Student: The target is a GCN5-related N-acetyltransferase from Terriglobia: MPVVAVSHPAQIEQVRILFQEYWDSFDFTPCFQNFSAELAALPGDYAPPRGALALALVDGQPAGCAALRPIDSLRCEAKRLYVRPEFRAHGLGKALLHWVIAEARARGYRELVGDTMPQMSRALEMYDRMGFERIQPYTANPTPGAIYLRLPLTP

The starting binder is: SNKKIGGLTLEEVEIRMSQMAQGMQYIAENGSMEEQVKKKLLKPMSKAIKGFKNEDKDGFKLLKKLREKVENLEVTEEDVQEMKRLAERIKKEQ

Co-folded model of the target and the binder:
Amino acid sequence: MPVVAVSHPAQIEQVRILFQEYWDSFDFTPCFQNFSAELAALPGDYAPPRGALALALVDGQPAGCAALRPIDSLRCEAKRLYVRPEFRAHGLGKALLHWVIAEARARGYRELVGDTMPQMSRALEMYDRMGFERIQPYTANPTPGAIYLRLPLTP
Amino acid sequence: SNKKIGGLTLEEVEIRMSQMAQGMQYIAENGSMEEQVKKKLLKPMSKAIKGFKNEDKDGFKLLKKLREKVENLEVTEEDVQEMKRLAERIKKEQ
Repeated sequence: MPVVAVSHPAQIEQVRILFQEYWDSFDFTPCFQNFSAELAALPGDYAPPRGALALALVDGQPAGCAALRPIDSLRCEAKRLYVRPEFRAHGLGKALLHWVIAEARARGYRELVGDTMPQMSRALEMYDRMGFERIQPYTANPTPGAIYLRLPLTP
Repeated sequence: SNKKIGGLTLEEVEIRMSQMAQGMQYIAENGSMEEQVKKKLLKPMSKAIKGFKNEDKDGFKLLKKLREKVENLEVTEEDVQEMKRLAERIKKEQ
């Protein structure tokens, strides 16, 4: 299952398109913090060495993305986990999250955190299977109704 | 009994209003540069207006006013507080 690190400008543009699709896919009001600025600045906080961007490819076609950004020296956050609807029968969500976990470990982070919404039932099931636990919000202005999650990265 | 507004439970409505307040807060703090936030708010606000129309007259009027403010990117802190008060009133009706 080809999940690749994003490094070239053309791949950055593919991720920008996928991030916009992800944002547009919500039928509820998501967290509003600085999405336009995030898109414009890509790779931004997702830039190496502390961050990472992933692109999932099916037969050379962009099928999904995921991102990793630092919170502080010991914690990182998984963001923008998205698989295009036409590719959802390929296990890409799990592959992308495994990739993010591996990259977080490789960078020496102790914890991976994230957030999701109750309506994202497939993502919640996946997080549960992978050992994420529900925690209190780690942000100053939590999105109402959001679920916050944590995965320890060290034994 | 579980009163509904626009097909949503009152708990769901309260969460949606609180999310709208947060988006409106962002517009109030950041001004006219927030077109993506505006676009993401207008559709849910239109849905809420339709749902409130025959169920909650005061909420209907308020949401119409606030949607216009969002559309014009003219959101003030008082507008945000009005949305928060609506959310809190809906919470109390549960």

All structures and effects on binding here are computed predictions, not laboratory measurements.

In the first round, how would M20S with K40V change the binder's engagement? Its Met20 has no steady contact, while Lys40 hydrogen-bonds to the backbone of target Trp23 and Phe26 and rests against Trp23 and Phe32.

Tutor: Predicted engagement weakens greatly, and no reliable bound arrangement emerges. Valine cannot make lysine's side-chain hydrogen bonds, a plausible cause, though M20S may contribute. The starting binder remains our reference for comparison.

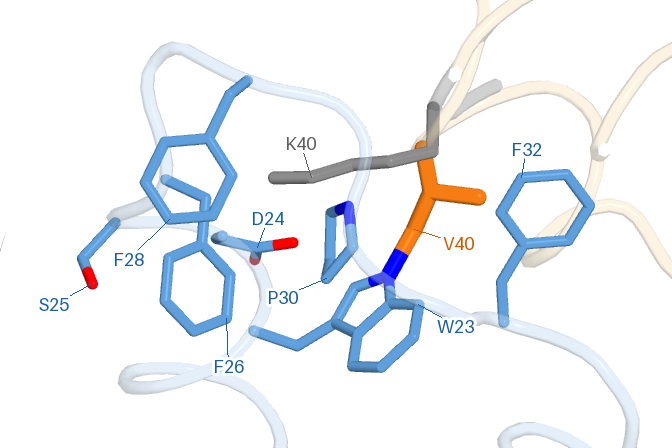
K40V near target Trp23, Phe26 and Phe32, with the old side chain gray, the new one orange and target residues blue. Only one of the repeated predictions is pictured each time, with dashes for its possible hydrogen bonds; a bond that most other predictions lack is treated as absent in the text.

Student: Say we put S18L and M20Y into the binder, where Ser18 lies against target Pro144 and Met20 has no regular partner. Gain, loss or no real change?

Tutor: A large predicted gain, making this the reference. Leu18 stays against target Pro144, now joined by binder Ile15, and binder Glu34 and Gln36 gain hydrogen bonds to target Ser36. Tyr20 finds no steady contact, and Lys40 leaves target Phe32. Leucine probably suits the nonpolar proline ring better than serine, but the mutations' effects cannot be separated.

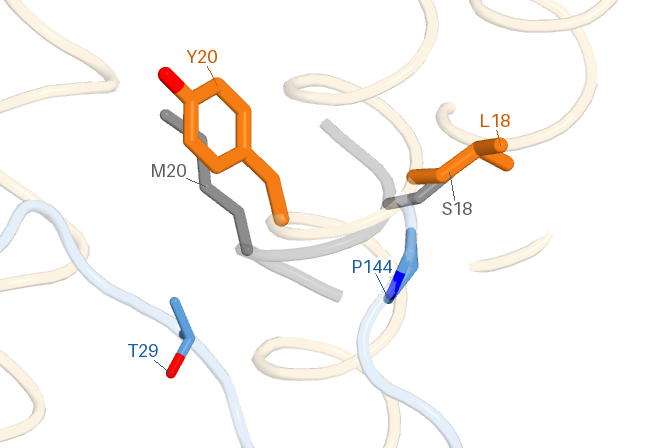
S18L and M20Y with target Thr29 and Pro144.

Student: Binder Met33 sits in a loop without lasting target contact. How does M33V alter recognition?

Tutor: Predicted recognition is essentially unchanged, so the reference stays. Val33 only grazes target Phe32, probably too lightly to matter.

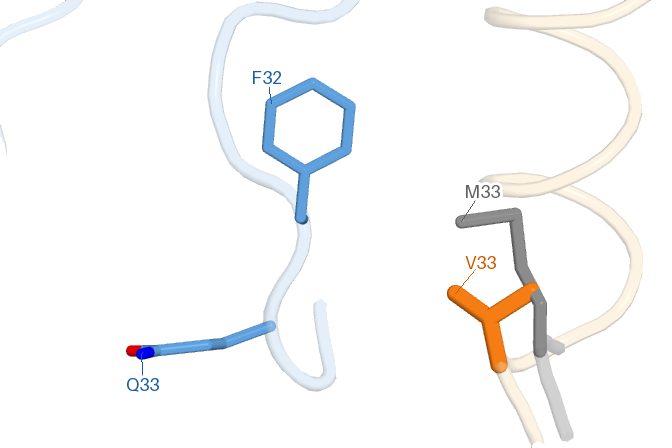
M33V beside target Phe32 and Gln33.

Student: If the reference acquires K40R, which way would binding move? Lys40, in the binder's second helix, bonds to the backbone of target Trp23 and Phe26 and leans on Trp23 and Phe28.

Tutor: Probably nowhere; the prediction stays flat, and we keep lysine. Arg40 lies against target Trp23 and Phe26, retains the Phe26 bond, and bonds through its own backbone to target Thr29. Another long, positive side chain apparently serves about as well.

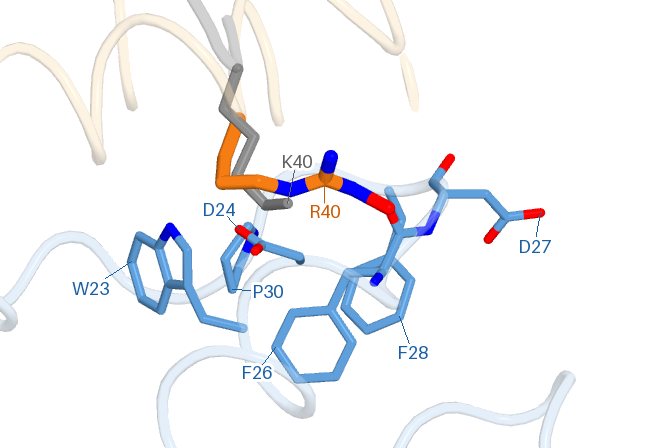
K40R among target Trp23, Phe26 and Phe28.

Student: Does the binder attach better after E34D and L41D? Its loop residue Glu34 touches and hydrogen-bonds to target Ser36, while Leu41, in the second helix, currently has no steady contact.

Tutor: No, it is predicted to attach far less well, with no dependable placement on the target. The shorter Asp34 may not reach its partner, and Asp41 puts charge in a hydrophobic position. Either could be responsible.

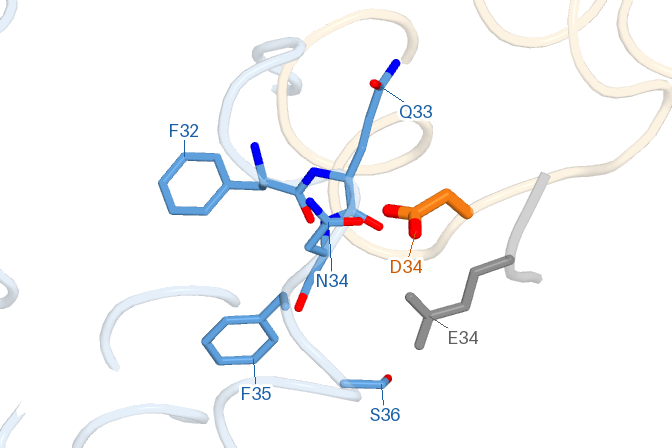
E34D, overlaid on the reference's pose, near target Asn34, Phe35 and Ser36.

Student: How would M33G change engagement, given that binder Met33 has no consistent partner?

Tutor: It weakens predicted engagement. Gly33 just brushes target Ser36, binder Glu34 and Gln36 lose their bonds to that serine, and Val37 leaves target Trp23. Since valine is tolerated here, glycine's flexibility may be unsettling the loop.

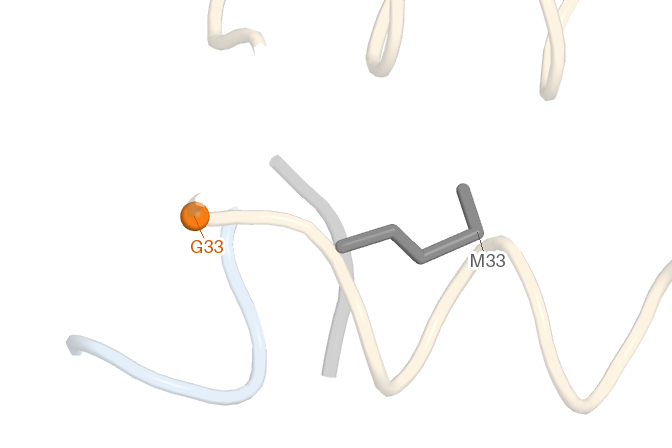
M33G, with the reference overlaid on the new pose and no target residue close enough to draw.

Student: Say we introduce Y26S and Q36Y. Binder Tyr26 has no steady contact at present; Gln36 hydrogen-bonds to target Gln20, Trp23 and Ser36 and rests on that tryptophan. Gain, loss or neither?

Tutor: A large predicted loss, with no convincing bound structure. A bulky tyrosine probably cannot reproduce glutamine's amide bonding, though removing the ring at binder position 26 may also matter.

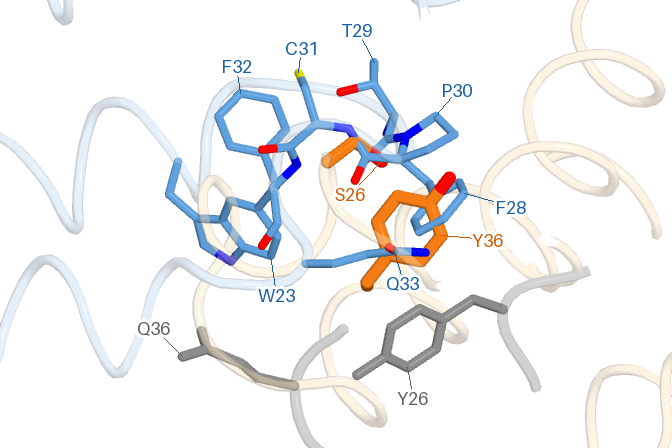
Q36Y and Y26S, overlaid on the reference's pose, with target Trp23, Phe32 and Gln33.

Student: Binder Pro44, in the second helix, sits against target Phe28. How does P44S alter recognition?

Tutor: Predicted recognition improves, and this becomes the reference. Ser44 hydrogen-bonds to target Asp27, which binder Lys40 now touches too. Binder Gln22 gains a bond to target Asn141, and Glu34 to the backbone of target Ala37. The hydroxyl probably helps, and removing proline may relieve the helix.

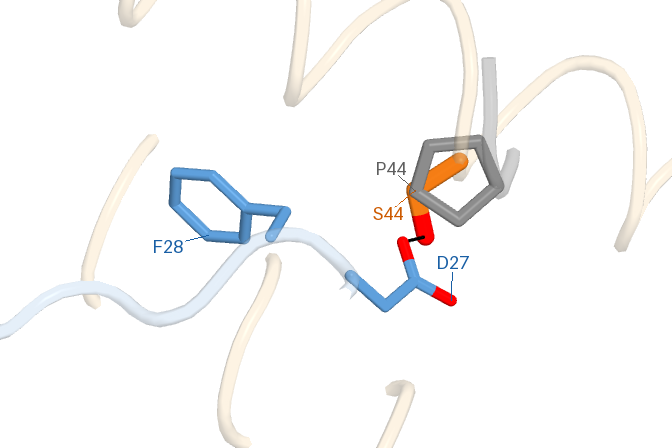
P44S beside target Asp27 and Phe28.

Student: If S44T replaces that serine bonded to target Asp27, which way would binding move?

Tutor: Downward, the prediction says. Thr44 settles against target Phe28 instead, and binder Arg16 loses its salt bridge to target Asp27. A hydroxyl alone seems insufficient; threonine's extra methyl may turn it away from the aspartate.

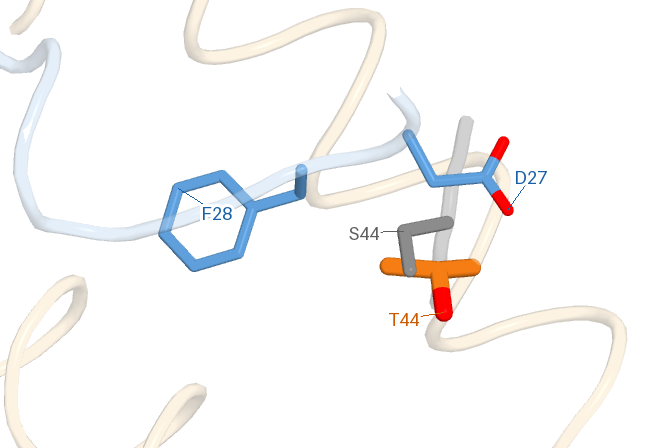
S44T beside target Asp27 and Phe28.

Student: Does the binder attach better after Q22F and K40V? Its Gln22 touches target Pro30 and bonds to Asn141 and the Pro142 backbone. Its Lys40 bonds to the target backbone and contacts Trp23, Asp27 and Phe28.

Tutor: No, modelled attachment is far poorer. Phe22 lies against target Pro30, Asn141 and Pro144, and Val40 against target Trp23 and Phe28, but neither hydrogen-bonds. Packing apparently cannot replace those bonds, although each mutation's share is unknown.

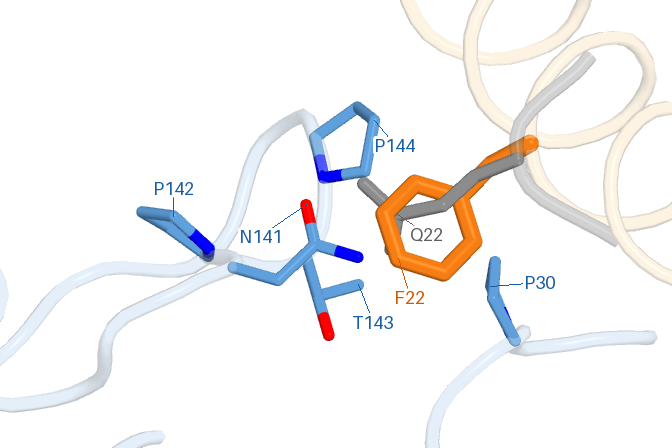
Q22F near target Pro30, Asn141, Pro142 and Pro144.

Student: How would Y20W with E34L change engagement? Binder Tyr20 now rests on target Phe28, and Glu34 bonds to target Ser36 and the backbone from Phe35 to Ala37.

Tutor: Computed engagement weakens sharply. Trp20 only skims target Phe28, Leu34 scarcely reaches target Gln33 and Ser36, and binder Gln36 loses its hold on target Trp23 and Ser36. Leucine's side chain cannot accept hydrogen bonds, a likely cause, but tryptophan's bulk may contribute.

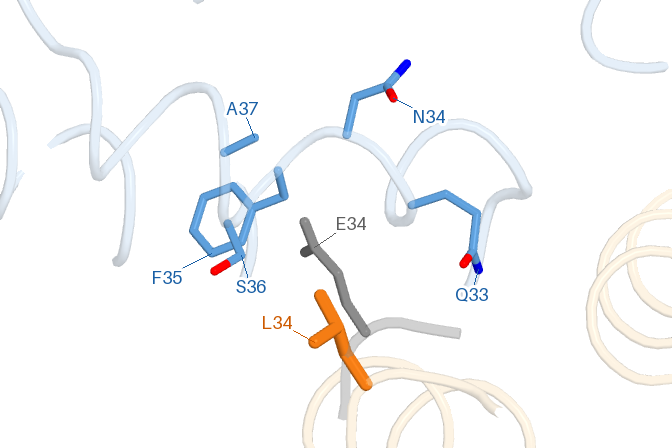
E34L along target residues Gln33 to Ala37.

Student: Say we make M33E and K47I. Binder Met33 grazes target Gln33, and Lys47 forms a salt bridge with target Asp27. Gain, loss or no real change?

Tutor: A predicted loss. Ile47 has no steady contact, Glu33 hardly meets target Ser36, and binder Glu34 loses bonds to the target backbone. The missing charge pair, a disturbed loop or both could explain it.

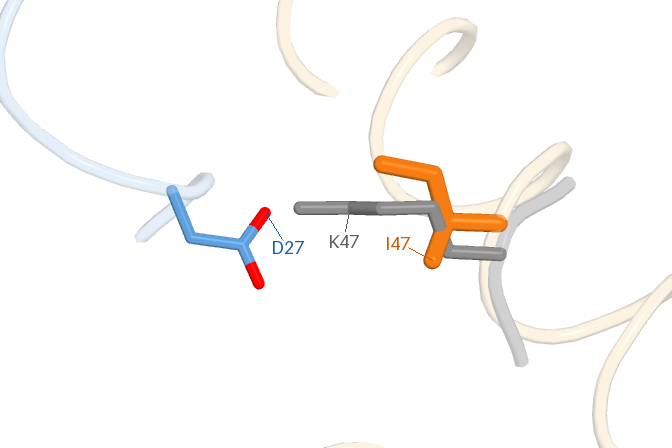
K47I with target Asp27.

Student: How do Q36V and V37A alter recognition? Both binder residues lean on target Trp23, and Gln36 bonds to target Gln20, Trp23 and Ser36.

Tutor: Predicted recognition worsens. Val36 still meets target Trp23 but without hydrogen bonds, while Ala37 only brushes target Trp23, Phe28 and Gln33. Lost polar bonds and thinner cover over the tryptophan are both plausible costs.

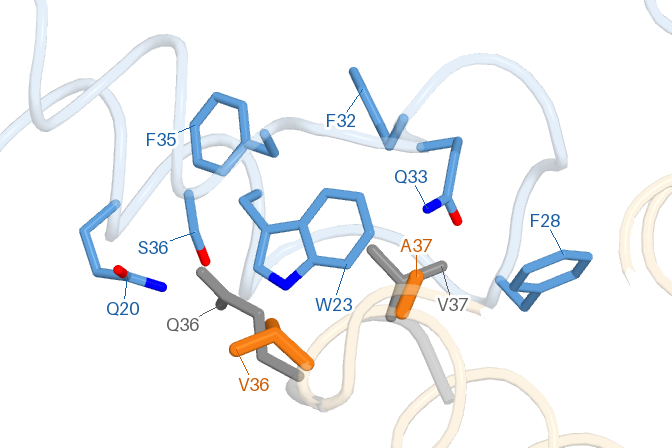
Q36V and V37A near target Gln20, Trp23 and Ser36.

Student: If the reference acquires E34H and L41F, where would binding go? Its Glu34 holds target Phe35 to Ala37, and Leu41 now touches target Phe28.

Tutor: It is expected to fall. Phe41 keeps that contact, but His34 bonds only to target Ser36, and binder Gln36 lets go of target Trp23. Histidine probably matches the backbone less well than a carboxylate, though Phe41 may share the blame.

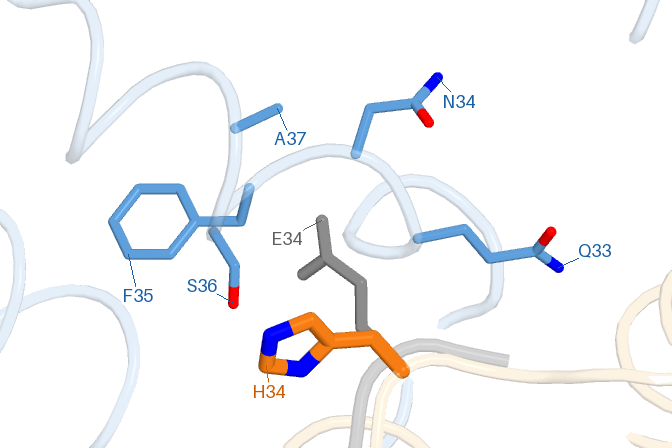
E34H along target residues Gln33 to Ala37.

Student: Does the binder attach better after G23F and E34Q? Its Gly23, in the first helix, lightly touches target Phe28, Pro30 and Gln33, while Glu34 makes those same backbone bonds.

Tutor: No, predicted attachment is far worse. Phe23 presses against target Phe28, Pro30 and Phe32, Gln34 merely rests on target Asn34, and binder Arg16 loses its salt bridge. The added ring may wedge the surfaces apart, or the neutral amide may hold backbone NH groups less well than glutamate.

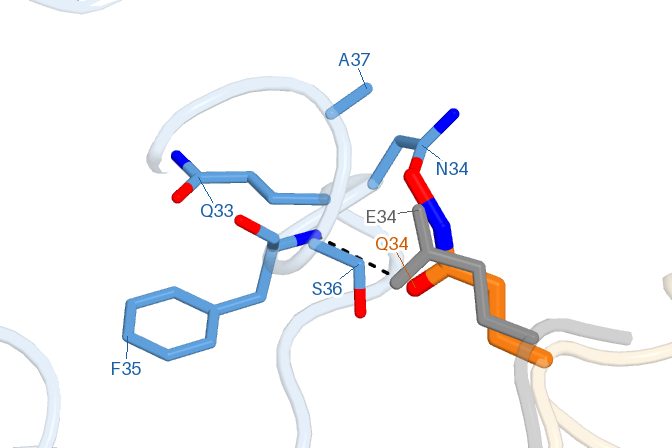
E34Q along target residues Gln33 to Ala37.

Student: How would Q19I with L41W change engagement? Binder Gln19 touches target Pro30 and Pro144 and bonds to the latter's backbone; Leu41 lies on target Phe28.

Tutor: It weakens in the prediction. Ile19 contacts target Phe28, Pro30, Thr143 and Pro144, and Trp41 reaches target Phe28 and Phe32. However, the Pro144 bond disappears, as does binder Ser44's bond to target Asp27. Broader packing seems not to compensate, though neither mutation is isolated.

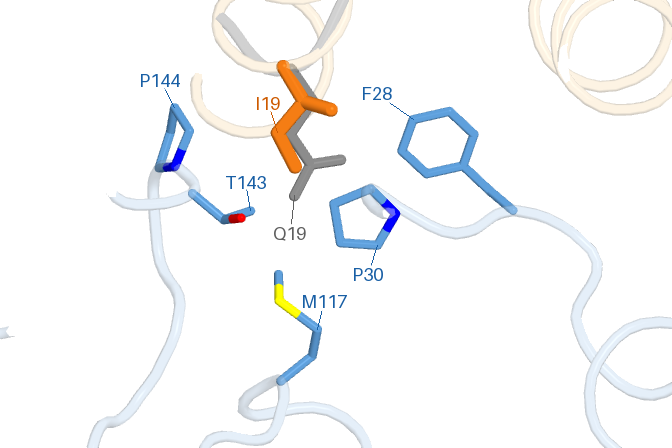
Q19I near target Phe28, Pro30, Thr143 and Pro144.

Student: Which design ranks best overall?

Tutor: The one carrying S18L, M20Y and P44S, predicted to bind far better than the start, with a confidently modelled interface: SNKKIGGLTLEEVEIRMLQYAQGMQYIAENGSMEEQVKKKLLKSMSKAIKGFKNEDKDGFKLLKKLREKVENLEVTEEDVQEMKRLAERIKKEQ

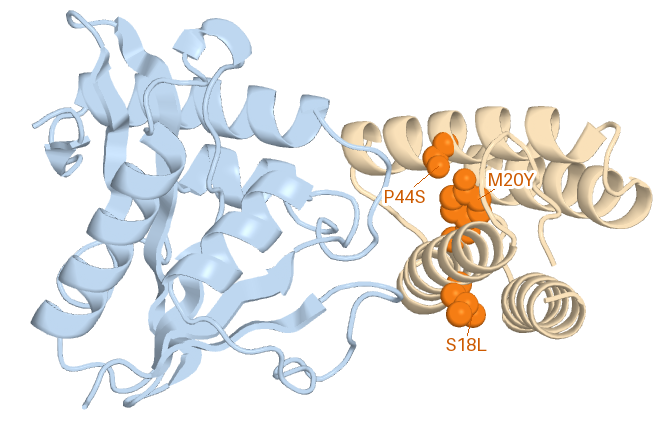
The whole final complex, with the target pale blue, the binder pale orange and side chains differing from the start as orange spheres.

Student: What does this target want from a binder?

Tutor: The predictions favor well-placed hydrogen bonds surrounded by moderate nonpolar packing. On the binder's first helix, that means Leu18 against target Pro144, Tyr20 against target Phe28, and glutamines at 19 and 22 bonding to the target's Asn141 to Pro144 loop.

Further along, they favor Glu34's carboxylate for the target backbone from Phe35 to Ala37, Gln36's amide for target Gln20, Trp23 and Ser36, and a long, positive lysine or arginine at binder position 40. Binder Val37 and Leu41 cover target Trp23 and Phe28, while binder Arg16, Ser44 and Lys47 surround target Asp27 with positive charge and a small hydroxyl.

In the binder, they disfavor glycine at 33 and proline or threonine at 44. They also disfavor shortening or neutralizing Glu34 and trading the polar residues at 19, 22, 36, 40 or 47 for hydrophobic ones, although that advice rests on paired mutations and is less certain for any single position.